Scientist: The target is the cell envelope integrity protein TolA, from Gammaproteobacteria.

Target sequence: MAASPDKAIETQYVSSSERTSDVSEDIRLYAHQIKSAIEKQFGDASKYSGKECTLRMHMAPNGLLLEVKRESGDLDLCREAMNAIKNADIPAPPSPEVYKVFQNGVLDFKP

Starting minibinder: QKKLKIKLRFPMSPEFFYLLYNLLKKSGKSPAMKNLLKKLEGMSEEEMMKYMAENPEAQEIMMEAFQEFVDAEDQQ

In silico complex, binder last:
């Protein structure tokens, strides 16, 4: 018998693993959404083969990346990456818990 | 053609550590991550925080495992 109500009935692990799984899955999906949105706006990366760029970023609650600054890396690659970020259609974080993870971070670009 | 590799890195706050720890207990694949999980398994919450603060290489192992977790969806 496939009881639909049982998807959350295993209390011994549900409270911990459900919370962890929900937030962890949201974090994975959101990270993928950010990376995909930026990749979509990035031009021909092959001309920067072997280069690196590291950008520091801050995220507003609506998903807008603010104060994107180069920490290190090839100046031309970083300019391209910053332009891609500026043009990326990044969705809002799905929850405050996810937002806090992405609120401050570093993006590494390695074509 | 080459793929653009984008990695996201974050501060290892206690809240983020617990998210990673619980996540990576289920999905950690590398020998380094499996060994770290074994090391942490018997520790209390306070012991784990101290260990992570004192061992930057452990933080790197967890962050790399997180990146692999994020990227696994793209390889399937």
């Amino acid at each position: 018998m496939a009881a639909s109500p049982d998807k959350a009935i295993e209390t011994q692990y549900v409270s911990s693993s459900e919370r962890t799984s929900d937030v962890s899955e949201d974090i994975r999906l959101y990270a993928h959404q950010i990376k995909s949105a930026i990749e979509k706006q990035f031009g021909d990366a092959s001309k920067y083969s072997g280069k690196e760029c590291t950008l520091r970023m801050h995220m507003a609650p609506n998903g807008l990346l603010l104060e994107v600054k180069r920490e290190s890396g090839d100046l031309d690659l970083c300019r391209e990456a910053m332009n891609a970020i500026k043009n990326a259609d990044i969705p809002a974080p799905p929850s405050p818990e996810v937002y806090k993870v992405f609120q401050n971070g570093v993006l590494d670009f390695k074509p | 053609q080459k793929k653009l590799k984008i990695k996201l890195r974050f501060p290892m706050s206690p809240e983020f550590f617990y998210l990673l720890y619980n996540l990576l207990k289920k999905s950690g694949k590398s020998p380094a991550m499996k060994n770290l999980l074994k090391k942490l398994e018997g520790m209390s919450e306070e012991e784990m925080m101290k260990y992570m603060a004192e061992n930057p290489e452990a933080q790197e192992i967890m962050m790399e495992a997180f990146q692999e977790f994020v990227d696994a969806e793209d390889q399937q």

Colleague: All structures and binding outcomes here are computed estimates, not measurements.

Scientist: What happens on changing the binder's leucine 23 to alanine?

Colleague: Predicted binding is about the same. Leu23, in the binder's first helix, rests against target Ser24, which alanine only grazes. That contact seems to matter little in the starting design, which remains the running best.

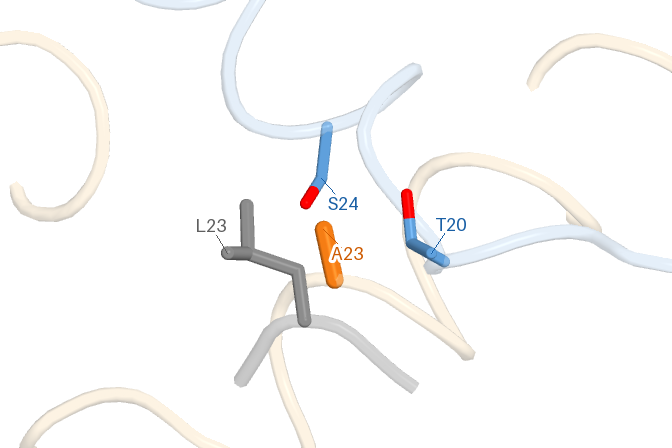
Binder leucine 23 (gray) to alanine (orange), with target Thr20 and Ser24 (blue). Here and below, any dashes link polar atoms that lie close in one sampled model; only those that persist from model to model count as bonds in the text.

Scientist: And lysine 38 to glutamate with glutamine 76 to glutamate?

Colleague: The predicted effect is neutral. Neither binder position, in the second helix and at the tail respectively, keeps a steady contact with TolA before or after.

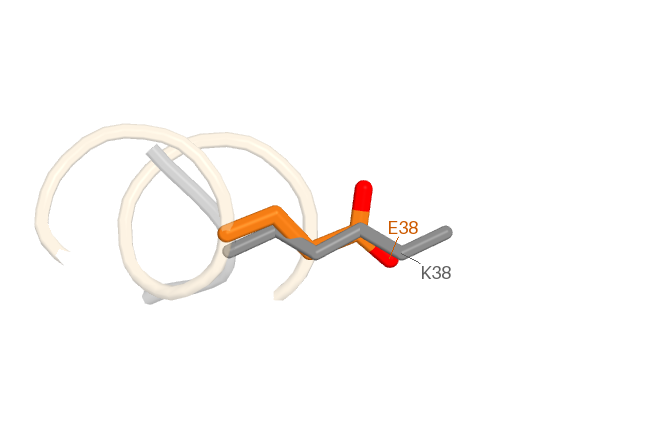
Binder lysine 38 to glutamate, with the old binder overlaid on the new pose and no target residue nearby.

Scientist: What about phenylalanine 10 to leucine, just past the binder's strand?

Colleague: It is about as likely to bind, by the model. The ring touches target Val101, Phe102 and Gly105, while leucine keeps only Phe102. New contacts nearby, including binder Leu8 with target Phe102, may compensate.

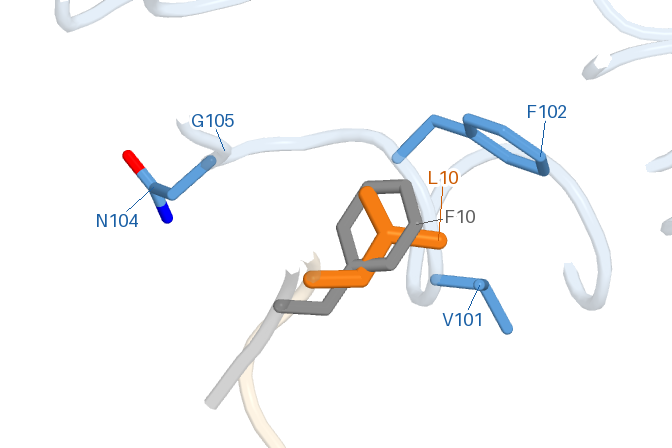
Binder phenylalanine 10 to leucine, with target Val101, Phe102, Asn104 and Gly105.

Scientist: How does leucine 23 to glutamate fare?

Colleague: The prediction hardly moves. Glutamate still lies against target Ser24 and adds a hydrogen bond to it, which may simply replace one with water.

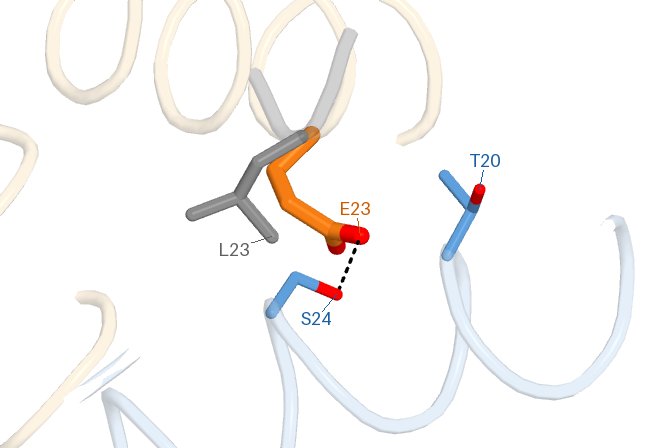
Binder leucine 23 to glutamate, with target Thr20 and Ser24.

Scientist: Suppose we pair leucine 8 to glycine with phenylalanine 16 to tyrosine.

Colleague: That candidate is predicted to bind worse, and has no reliable pose. Leu8, on the binder's strand, fits against target Ala31, Lys35 and Leu107, while Phe16 in its first helix meets target Val101. Glycine would remove packing and loosen the strand, but tyrosine's added hydroxyl could also be responsible.

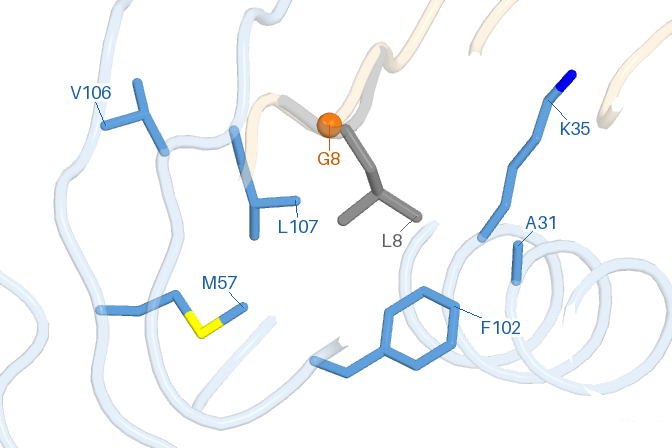
Binder leucine 8 to glycine, with target residues including Ala31, Lys35 and Leu107.

Scientist: What of phenylalanine 16 to asparagine with glutamate 73 to alanine?

Colleague: Together they leave predicted binding level. Asparagine gives up target Val101 and just brushes Lys100. In the binder's fourth helix, alanine settles against target Arg28, which glutamate scarcely reaches. The effects could be small or could cancel.

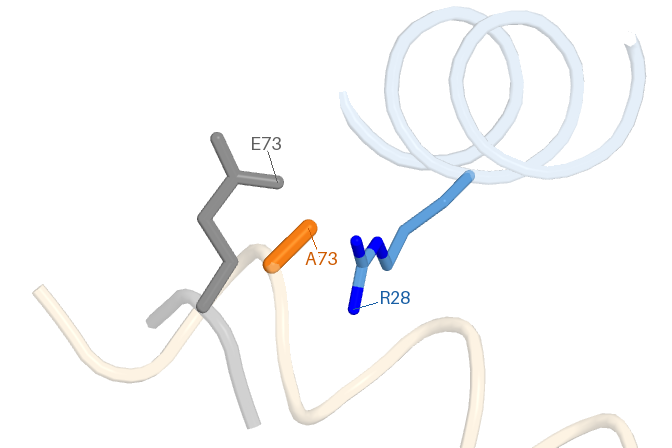
Binder glutamate 73 to alanine, with target Arg28.

Scientist: And glutamine 1 to histidine with valine 70 to lysine?

Colleague: The predicted effect is strongly negative, and the model cannot place the binder confidently. Binder Gln1 only skims target Ser46, whereas Val70, in the fourth helix, sits on target Ala31. Crowding a long, charged lysine into that nonpolar contact is the likelier cause, though the pair leaves this unproven.

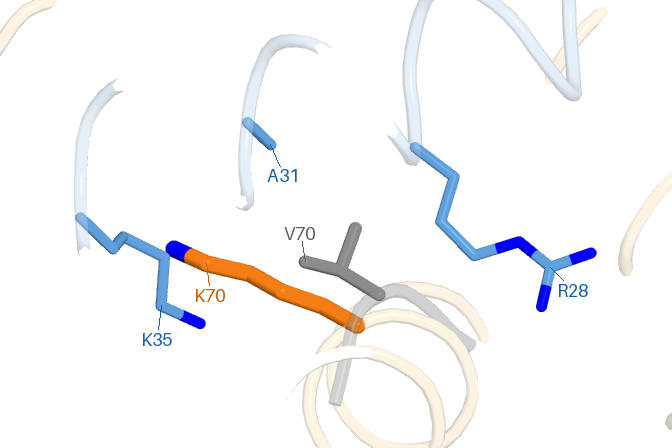
Binder valine 70 to lysine, overlaid on the earlier pose, with target Arg28, Ala31 and Lys35.

Scientist: Next door, what does phenylalanine 69 to lysine do?

Colleague: It makes little predicted difference. Either side chain lies against target Arg28, so the ring seems dispensable. Binder Glu73 gains a salt bridge to that arginine, while binder Phe10 loses target Gly105.

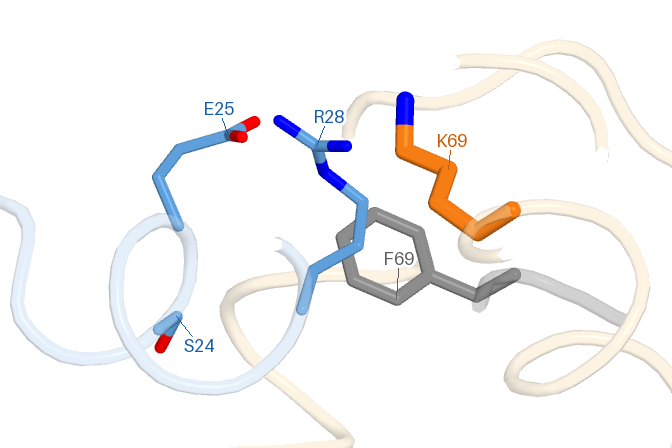
Binder phenylalanine 69 to lysine, with target Ser24, Glu25 and Arg28.

Scientist: How about lysine 7 to serine with glutamine 67 to phenylalanine?

Colleague: This candidate is less likely to bind, by the model, and its pose is uncertain. Beforehand, binder Lys7 pairs backbone to backbone with target Asp108, and Gln67 in the fourth helix hardly reaches target Lys35. Serine could make the same backbone bond, so the contacts don't explain the loss.

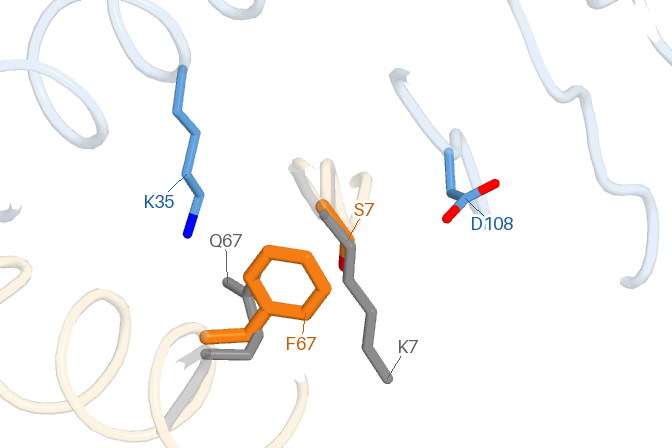
Binder lysine 7 to serine and glutamine 67 to phenylalanine, with target Lys35 and Asp108.

Scientist: And arginine 9 to lysine with phenylalanine 69 to tryptophan?

Colleague: Predicted binding holds steady, so the start is still the running best. On the binder's strand, lysine keeps the backbone bond to target Val106 but loses arginine's packing there and its salt bridge to target Asp108. Tryptophan touches target Ser24 as well as Arg28, perhaps offsetting that.

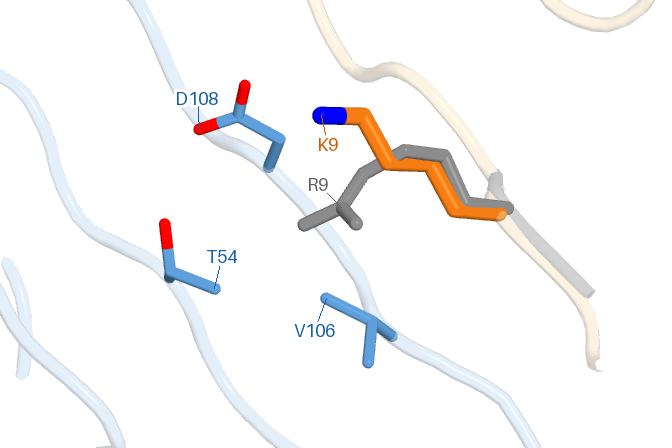
Binder arginine 9 to lysine, with target Thr54, Val106 and Asp108.

Scientist: What comes of lysine 7 to arginine with phenylalanine 69 to alanine?

Colleague: The pair is predicted to bind better and becomes the running best. Arginine keeps the backbone bond to target Asp108, and alanine still touches target Arg28. The gains lie elsewhere: binder Leu19 makes a backbone hydrogen bond to target Ser24, and target Arg28 gains packing from binder Leu23 and a salt bridge from Glu73. Removing the ring may let the helices settle together, but neither substitution can be credited alone.

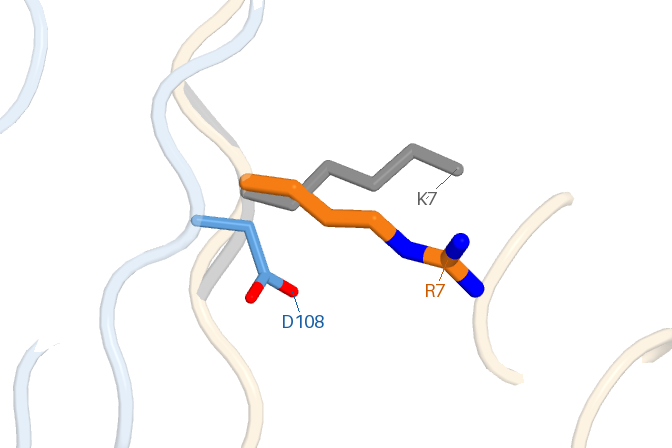
Binder lysine 7 to arginine, with target Asp108.

Scientist: From there, what about phenylalanine 66 to methionine with aspartate 71 to lysine?

Colleague: Binding becomes far less likely, by the model, with no dependable pose. In the binder's fourth helix, Phe66 covers target Ile27 and Ala31, and Asp71 forms a salt bridge with target Lys35. Lysine would put like charges together, and flexible methionine may fill the ring's space poorly. Either could account for it.

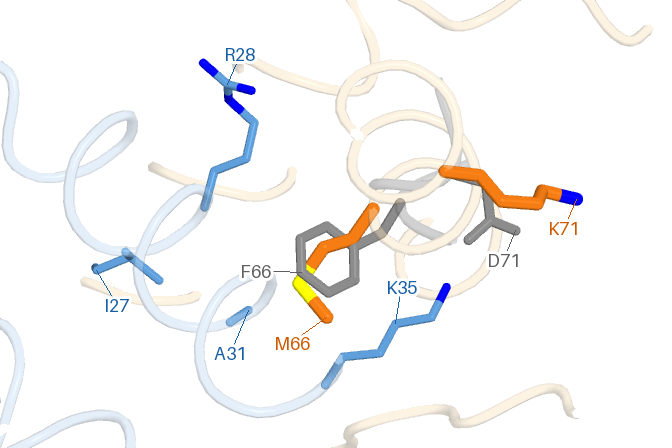
Binder phenylalanine 66 to methionine and aspartate 71 to lysine, with target Ile27, Arg28, Ala31 and Lys35.

Scientist: And phenylalanine 16 to asparagine on its own?

Colleague: The predicted effect is positive, and Asn16 joins the running best. It keeps the contact with target Val101, while binder Arg7 gains packing against target Asp108 and binder Phe10 loses target Gly105. Those shifts don't clearly explain the gain. The earlier, neutral candidate with Asn16 differs at binder positions 7, 69 and 73, so context may matter.

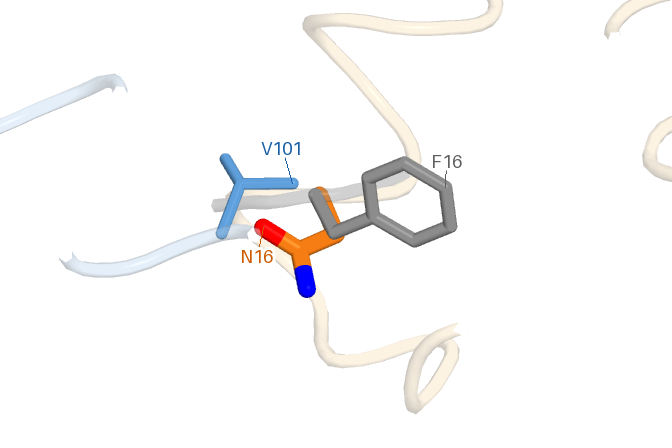
Binder phenylalanine 16 to asparagine, with target Val101.

Scientist: What if we combine arginine 7 to lysine with leucine 23 to asparagine?

Colleague: That is predicted to bind far worse. Lysine keeps the backbone bond to target Asp108 but loses the packing. Asparagine hydrogen bonds to target Ser24 and Arg28, yet leucine's packing against Arg28 disappears, as does binder Leu19's bond to Ser24. Polar bonds may be a poor exchange for a snug fit, though both substitutions could contribute.

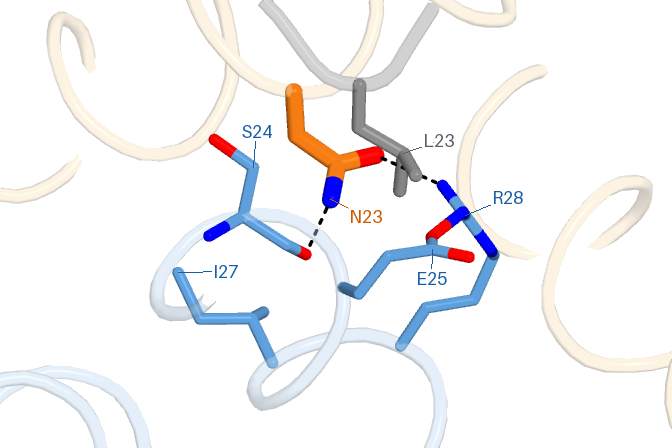
Binder leucine 23 to asparagine, with target Ser24, Glu25, Ile27 and Arg28.

Scientist: How does leucine 23 to isoleucine compare with the running best?

Colleague: It has a large negative predicted effect. Isoleucine still touches target Ser24 and Arg28, and only binder Arg7's packing against target Asp108 is lost, so the contacts explain little. Branching near the backbone may suit this helix poorly. Since the starting design tolerates alanine and glutamate here, the position may become selective once it also meets Arg28.

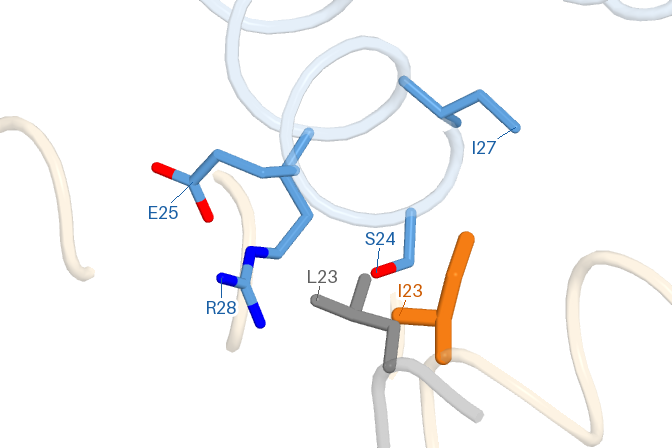
Binder leucine 23 to isoleucine, with target Ser24, Glu25, Ile27 and Arg28.

Scientist: And glutamate 73 to leucine?

Colleague: This candidate is more likely to bind, by the model, and becomes the running best. Leucine trades the salt bridge with target Arg28 for packing against it, and keeps target Leu29 and His32. Binder Phe66 now reaches Arg28 too, and binder Ala69 swaps its packing there for a backbone hydrogen bond. Arginine's long carbon stem may make a good partner for nonpolar side chains.

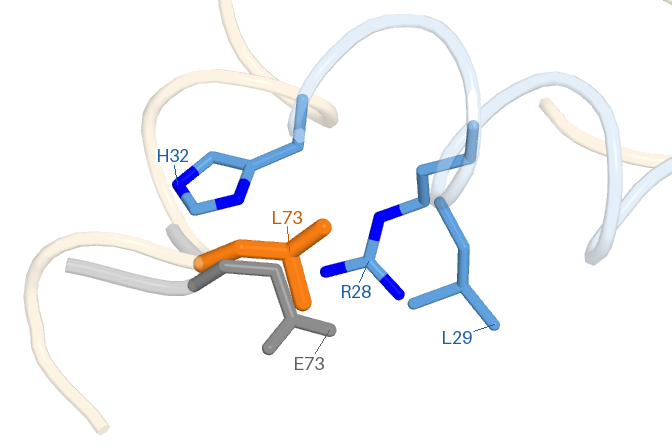
Binder glutamate 73 to leucine, with target Arg28, Leu29 and His32.

Scientist: Which candidate ranks highest overall?

Colleague: That one, carrying Arg7, Asn16, Ala69 and Leu73. It is predicted to bind far better than the start, with a confidently modelled interface.

Final sequence: QKKLKIRLRFPMSPENFYLLYNLLKKSGKSPAMKNLLKKLEGMSEEEMMKYMAENPEAQEIMMEAFQEAVDALDQQ

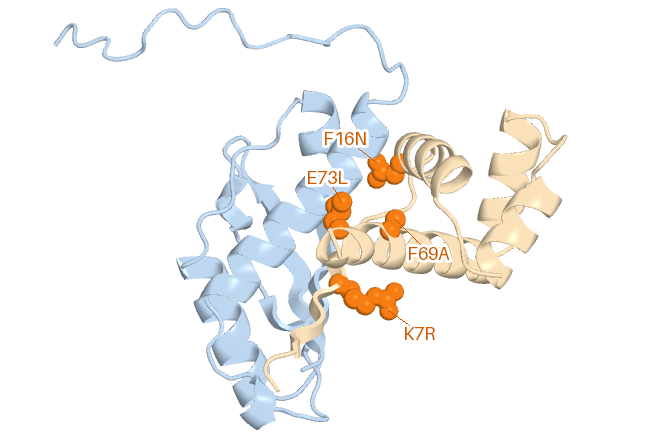
The final complex, with TolA pale blue, the binder pale orange and side chains that differ from the start as orange spheres.

Scientist: So what does TolA want from a binder?

Colleague: The predictions favor a strand whose positions 5, 7 and 9 pair with the backbone of target Lys110, Asp108 and Val106. Between and beside them, binder Leu4, Ile6, Leu8 and Phe10 supply nonpolar packing, though leucine also serves at 10.

Against the target helix, they favor nonpolar Leu19, Leu23, Phe66, Val70 and Leu73 on the binder, several of them around target Arg28, plus acidic Asp71 facing target Lys35. Binder Arg7 and small Ala69 are favored as a pair, and in their company asparagine outranks phenylalanine at 16.

The clearest thing to avoid is isoleucine at binder position 23 in that setting. Paired substitutions also cast suspicion on asparagine at 23, glycine at 8, methionine at 66, lysine at 70 or 71, and serine at 7 with phenylalanine at 67.